Mutating a nanobody against UPF0102 protein A3G31_01040

The target was the bacterial UPF0102 protein A3G31_01040: MEKRIELGKKGEDIACKFLEKNGYQIVERNYRNRAGEIDIIARDKDDIVFVEIKTKISKDFAQPELSVNPSKQRKIVKTALTYLIGKGIKRTGCRFDVIGITGEKEQRKIELIKNAFTTDGRYMY

The starting nanobody, numbered sequentially along its chain: QVQLVESGGGSVQAGGSLRLSCAASGKTSSIFEMGWFRQAPGKEREGVAALFVRYGVTYYADSVKGRFTVSLDNAKNTVYLQMNSLKPEDTALYYCAAGRGFKIAFNRAGDYDYWGQGTQVTVSA

Folding the sequences together gives this model.
């Protein structure tokens, strides 16, 4: 049985190569701070992009959507804000993308969803 | 529209404390970030502190770190600025500001959409 760490690293390599093919510039992988984790931080033109990788190995798992649940979204946004503040980055365009990887080798499919979720809130909490 | 009303300003001797309040009303669900700014006579308006209201992430200017604390009371839609160990240099007109989503202002005045009228803080030697 392959270790989960080795499998996750393979998915990250696939995602990074795909993003680079699509004009992204990889800034950082496996970023962590006290607020959480971000799989990939990249630039797409003038935007800073925070990318979540979704790996679906099971063929029975329908891909009803590559959505990120609200709790995970909140953690990702908090981690991204902490990153931007810590780097002293002034106002710049930023967004949150999801990249889905399903299947293996000849059956592998990769889907990139730009702006998979936003930071816009409809109320103060 | 969002309306911001500051209160809590006043005069205090050096070493003292004050707590400013910023009550938000209107379409407050659109607020992503709130910040405190100040302007001393003859100086430019400067950022003091900021709060990303749904995420609990805060930012402080170096000149107030360790002395000032920003917090949120969700039930009252009110942001506070607790100012301790006040110095004469803290004398200024203090403004509350709020920004809508899709931008990360990071305590930059030009990126905030709504402003209060300000409350005066005077710290005597």
């Amino acid at each position: 049985m392959e270790k989960r760490i080795e499998l996750g690293k393979k998915g990250e390599d696939i995602a990074c190569k795909f993003l680079e093919k699509n004009g992204y510039q990889i800034v950082e992988r496996n970023y962590r701070n006290r607020a959480g984790e971000i799989d990939i931080i990249a630039r797409d033109k003038d935007d800073i992009v925070f990318v979540e990788i979704k790996t679906k190995i099971s063929k029975d798992f329908a891909q009803p959507e590559l959505s990120v649940n609200p709790s995970k979204q909140r953690k990702i946004v908090k981690t991204a804000l902490t990153y931007l503040i810590g780097k002293g980055i002034k106002r710049t365009g930023c967004r949150f993308d999801v990249i889905g990887i399903t299947g293996e080798k000849e059956q592998r499919k990769i889907e990139l969803i730009k702006n998979a979720f936003t930071t816009d809130g409809r109320y103060m909490y | 529209q969002v309306q911001l009303v500051e209160s809590g300003g006043g005069s205090v001797q050096a070493g003292g404390s004050l707590r400013l309040s910023c009550a938000a009303s209107g379409k407050t669900s659109s607020i992503f970030e709130m910040g405190w700014f100040r302007q001393a006579p003859g100086k430019e308006r400067e950022g003091v502190a900021a709060l990303f209201v749904r995420y609990g992430v805060t930012y402080y200017a170096d000149s107030v770190k360790g002395r000032f604390t920003v917090s949120l009371d969700n039930a009252k839609n009110t942001v506070y600025l607790q100012m301790n160990s006040l110095k004469p240099e803290d004398t200024a007109l203090y403004y509350c500001a709020a920004g809508r989503g899709f931008k990360i202002a990071f305590n930059r005045a030009g990126d905030y959409d709504y402003w209060g009228q300000g409350t005066q803080v005077t710290v005597s030697a």

All structures and binding outcomes here were predicted by computer, and none was measured.

Round 1. The nanobody mutations T28N in CDR1 and V57Y in CDR2 were together computed to be unfavorable. T28 had rested against target M124, and V57 against K78 and L81 on a target helix. The variant had no reliable binding pose. Tyrosine may have been too bulky for the space valine occupied, but the two mutations could not be judged separately. The starting design remained the incumbent.

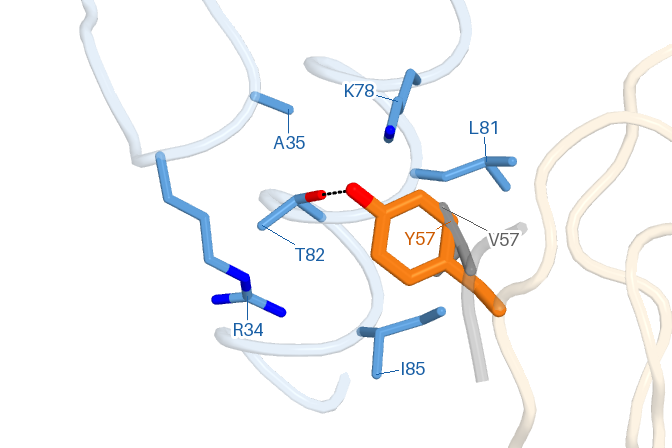
V57Y near target K78, L81, T82 and I85, with the old side chain in gray, the new one in orange and target residues in blue. Only one of the repeated predictions is pictured each time, with dashes for its possible hydrogen bonds; the text follows the consensus of the predictions, so the two can differ.

Round 2. Combining Y55I in CDR2 with I104Y and R108Y in CDR3 was predicted to be harmful. Nanobody Y55 had lain across target R74, V77 and L81, I104 had met L84, and R108 had grazed K90 and R91. The variant could not be placed with confidence and was dropped. Removing a ring from one hydrophobic contact while adding a ring to another plausibly spoiled the fit, though no single mutation could be blamed.

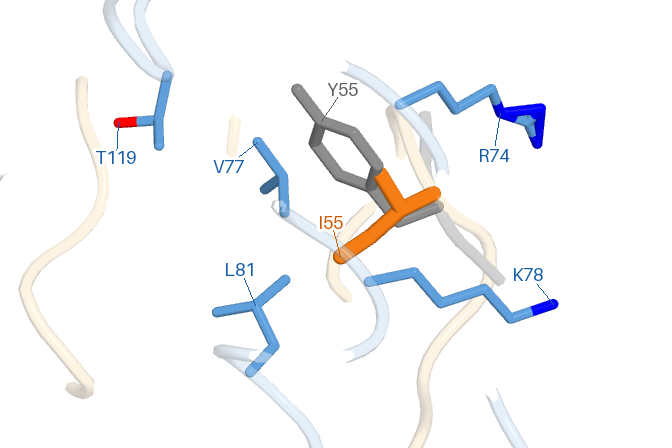
Y55I in superposed designs, beside target R74, V77, K78 and L81.

Round 3. I31G, in CDR1, was expected to reduce affinity. The isoleucine had touched target M124, and with glycine no dependable pose emerged. Glycine removes the side chain and frees the backbone, so the loop may have lost support for its shape. I31 stayed.

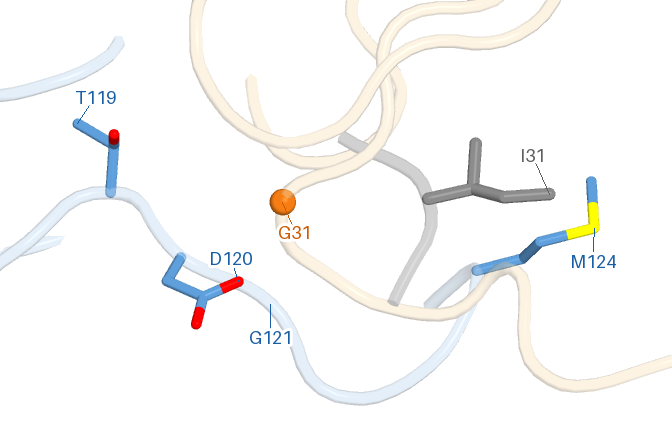
I31G in superposed designs, near target T119, D120, G121 and M124.

Round 4. V53T in CDR2 and F106V in CDR3 were predicted to be harmless, though they brought no advantage. V53 had only brushed target M124, and neither T53, F106 nor V106 made a lasting contact. Elsewhere, nanobody F52 gained packing against target I85, and R108 against R91. The mutated positions apparently contributed little in this pose, and the incumbent was retained.

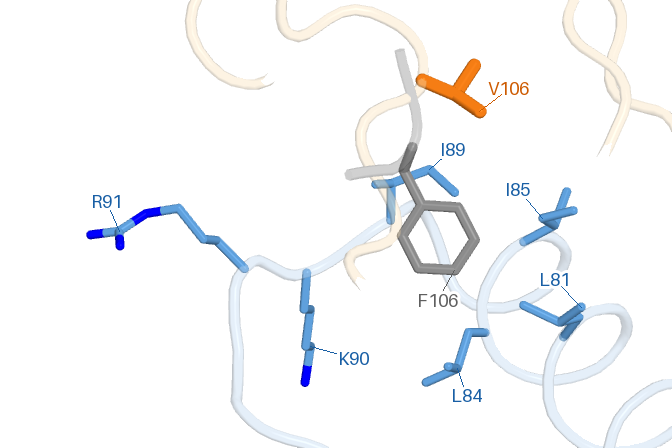
F106V near target L84, I85, K90 and R91.

Round 5. I31L was computed to be neutral and was not adopted. Leucine gave up the contact with target M124, while the pose shifted and nanobody R108 settled against target R91. The M124 contact therefore seemed dispensable. Read alongside round 3, this suggested that position 31 needed a substantial side chain more than that particular partner.

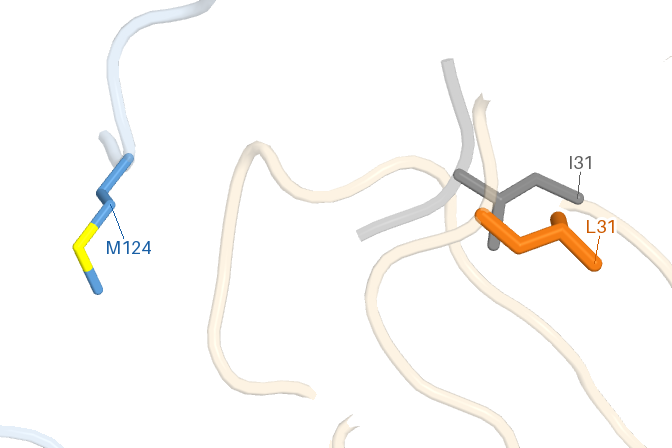
I31L beside target M124.

Round 6. For Y55F, the prediction was reduced affinity. Phenylalanine kept the ring that had covered target R74, V77 and L81, yet the pose became uncertain. Only the hydroxyl had been removed, which implied that it mattered, although no hydrogen bond to the target accounted for the effect. Y55 was kept.

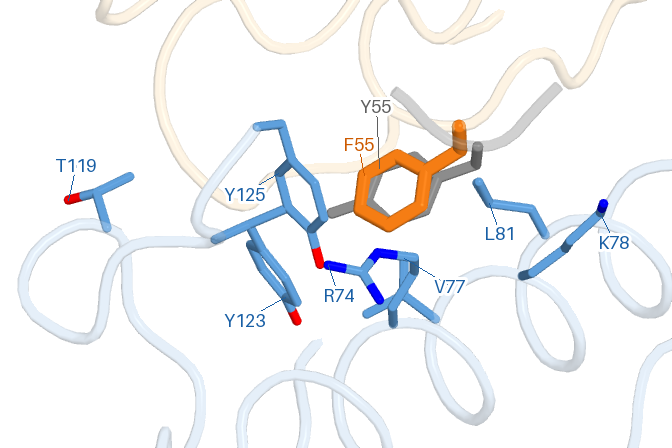
Y55F near target R74, V77, L81 and T119.

Round 7. T58F in CDR2 and N107D in CDR3 were together expected to enhance affinity. Position 58 only skimmed target I85 with either side chain. N107 had lacked a steady partner, whereas D107 formed a salt bridge with target R91. The pose shifted, bringing nanobody Y55 against target K78 and Y59 against K90. A hydrogen bond from nanobody R54 to the target T119 backbone disappeared, and the G101 backbone bonded to T119 instead. Pairing an acid with the basic target loop was the likelier source of the gain, but it was not tested alone. This variant became the incumbent.

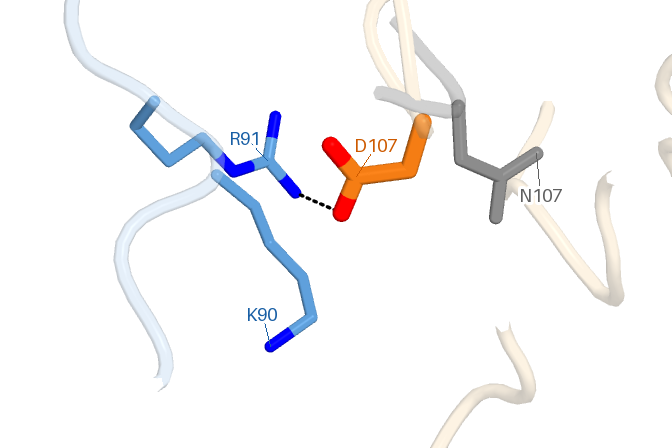
N107D in superposed designs, with target K90 and R91.

Round 8. E33L in CDR1, the reversion F58T, and R108E in CDR3 were jointly computed to be favorable. Position 33 had no stable target contact before or after, and position 58 stayed at the margin of I85. R108 had hydrogen-bonded to the target K90 backbone and leaned on R91, placing like charges together. E108 kept the R91 packing and formed a salt bridge with it.

The pose moved again. Nanobody F102 gained contacts with target L81 and T119, and I104 with L84, while the Y55–K78, Y59–K90 and G101–T119 contacts of round 7 were lost. Charge complementarity offered a reasonable explanation, although the three mutations shared the result. All were carried forward.

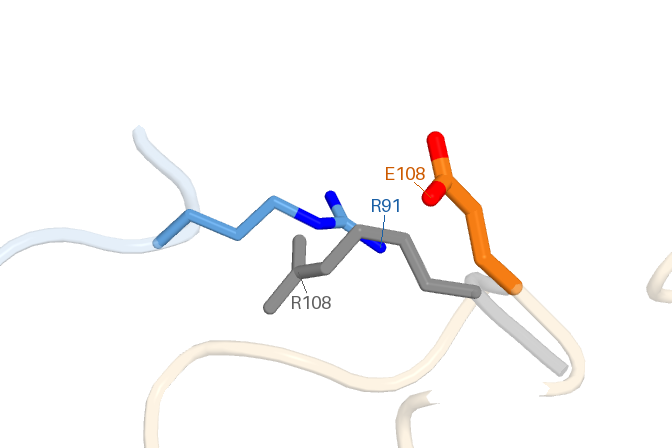
R108E in superposed designs, beside target R91.

Round 9. F52D, in CDR2, was predicted to be severely harmful. The phenylalanine had covered target L81 and I85, which lie one turn apart on a helix. With aspartate there was no credible pose. Burying a charge against these hydrocarbon side chains would cost it its water without supplying a partner, which probably explained the result. F52 was retained.

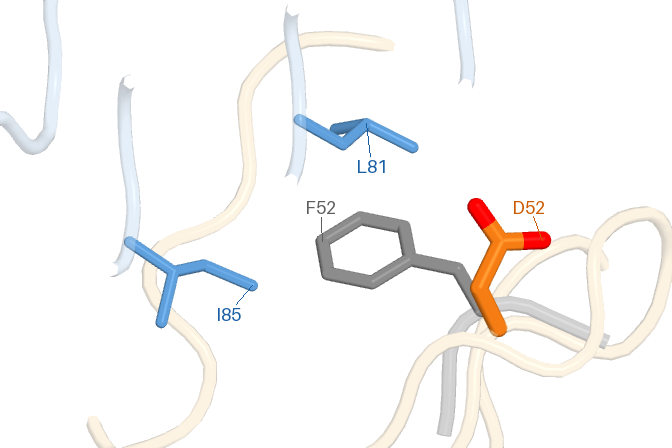
F52D in superposed designs, facing target L81 and I85.

Round 10. A large reduction in affinity was expected from F32I, Y55R and I104L together. In the incumbent, F32 of CDR1 contacted target T119 and D120, and Y55 spanned R74, V77 and L81. I104 packed against L84 and shared a backbone hydrogen bond with R91. No trustworthy pose remained, and the set was discarded. Arginine beside target R74 may have been repelled, and round 6 had already shown position 55 to be sensitive, but the other mutations could also have contributed.

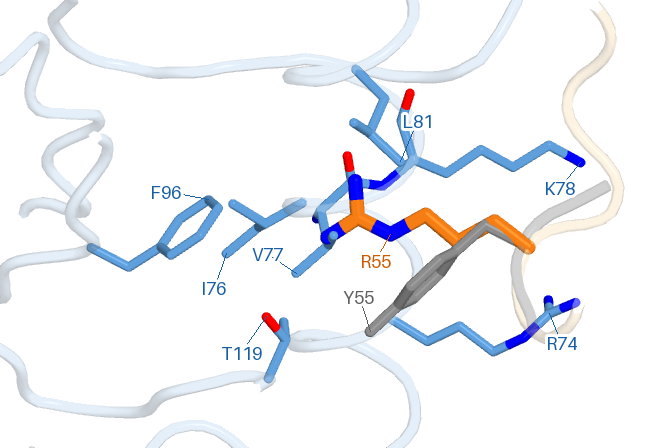
Y55R in superposed designs, near target R74, V77, K78 and L81.

Round 11. R54K in CDR2 with D111E in CDR3 was computed to be unfavorable, although both preserved charge. K54 kept the backbone hydrogen bond to target R74, but E111 lost the salt bridge that D111 had made with R91. Nanobody I104 gained packing on target T92 while losing its backbone bond to R91, and the F106–K90 contact and D107–R91 salt bridge also vanished. These losses suggested that the longer acid fitted poorly, though R54K could not be excluded. Neither was kept.

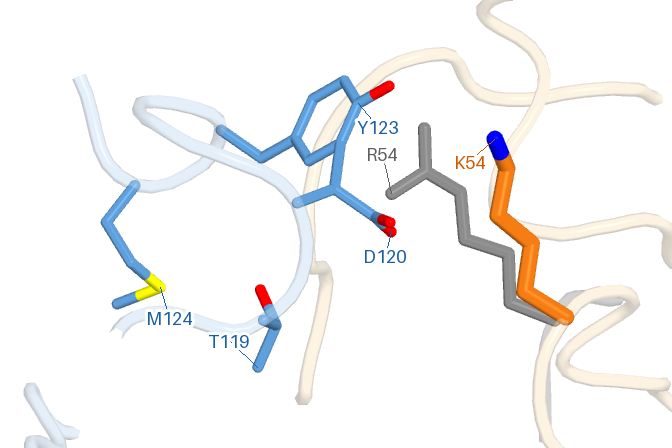
R54K near target T119, D120, Y123 and M124.

Round 12. F32I paired with G101A in CDR3 was predicted to be harmful. The ring of F32 had rested on target T119 and D120, whereas isoleucine scarcely reached D120. Position 101 made no persistent contact as either residue. Nanobody I104, F106 and D107 lost the same interactions as in round 11, so a change elsewhere seemed able to unsettle the grip of CDR3. Which mutation did so was unresolved, and the incumbent stood.

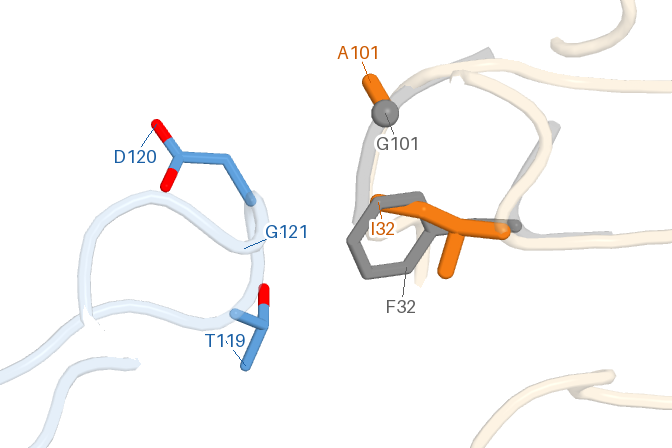
F32I and G101A near target T119, D120 and G121.

Round 13. D111N alone was computed to be strongly unfavorable. Asparagine resembles aspartate in size but lacks its charge, and the salt bridge to target R91 disappeared. So did the backbone bond from nanobody I104 to R91 and the packing of F106 and D107 against K90. Together with round 11, this suggested that a short, charged side chain here helped hold CDR3 against the target loop. D111 stayed.

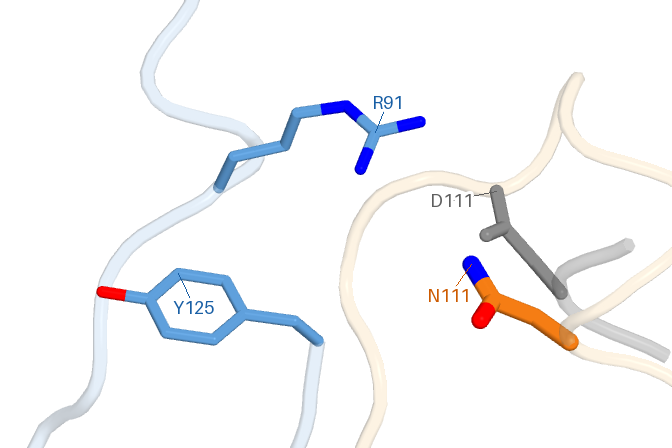
D111N with target R91 and Y125.

Round 14. D107R was expected to reduce affinity sharply. D107 had formed salt bridges with target K90 and R91, while arginine kept only the packing against K90. In the shifted pose, nanobody Y55 met target K78 and I104 met T92, but the I104–R91 backbone bond and the F106–K90 and E108–R91 packing were lost. Repulsion from the basic loop was the probable cause, supporting the interpretation of round 7. The mutation was rejected.

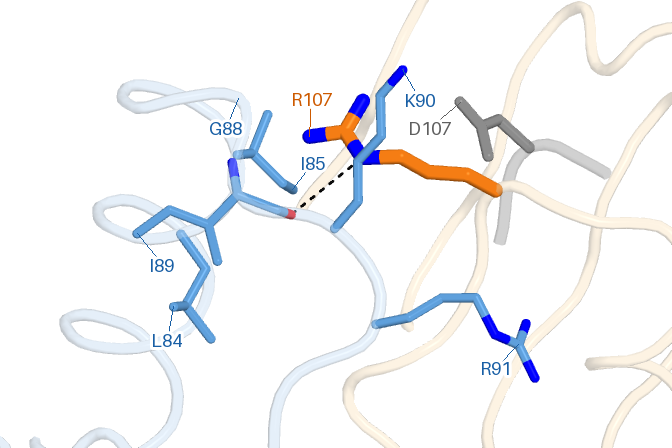
D107R near target I89, K90 and R91.

Round 15. G101K was predicted to be helpful. Neither glycine nor lysine held a steady contact with the target, so the contacts did not explain the gain. The variant became the incumbent.

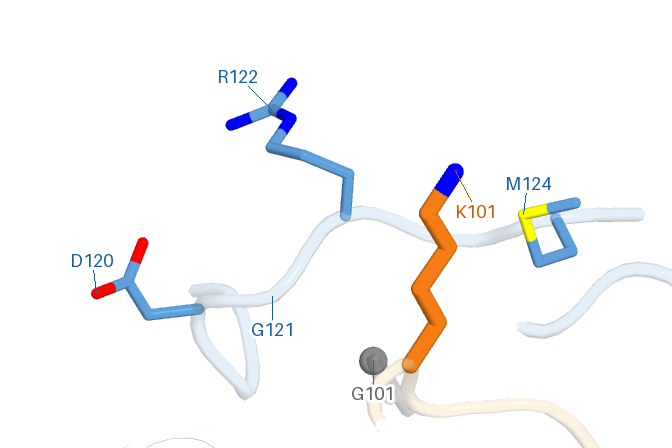
G101K near target D120, G121, R122 and M124.

The round 15 design was the best overall, carrying E33L, G101K, N107D and R108E. It was predicted to bind far better than the start, with moderate confidence in its interface.

Its sequence was: QVQLVESGGGSVQAGGSLRLSCAASGKTSSIFLMGWFRQAPGKEREGVAALFVRYGVTYYADSVKGRFTVSLDNAKNTVYLQMNSLKPEDTALYYCAAGRKFKIAFDEAGDYDYWGQGTQVTVSA

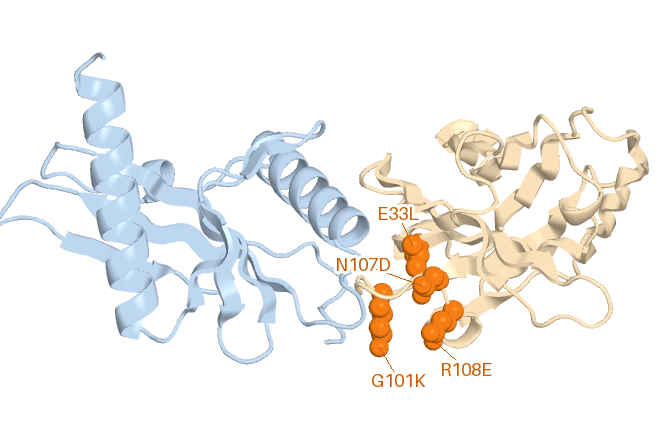
The final complex, with the target in pale blue, the nanobody in pale orange and side chains differing from the start as orange spheres.

The predictions favored a binder that covered a hydrophobic helix face and offered acids to the neighboring basic loop. On the helix, nanobody F52, Y55, V57 and Y59 lay over target V77, K78, L81 and I85, while the R54 backbone bonded to R74. CDR3 added nonpolar bulk, with F102 against target L81, T119 and Y123, I104 against L84, and F106 against I85 and K90. The evidence was clearest for keeping a hydrophobic residue at 52 and tyrosine itself at 55.

At the target's K90–R91 loop, the predictions favored aspartates at 107 and 111 and, less directly, glutamate at 108, along with the backbone bond from I104 to R91. Lysine was preferred to glycine at 101 for reasons that remained unclear. The changes to avoid were glycine at 31, an acid at 52, positive charge at 107, and loss of the charge at 111 or, less certainly, lengthening of that side chain.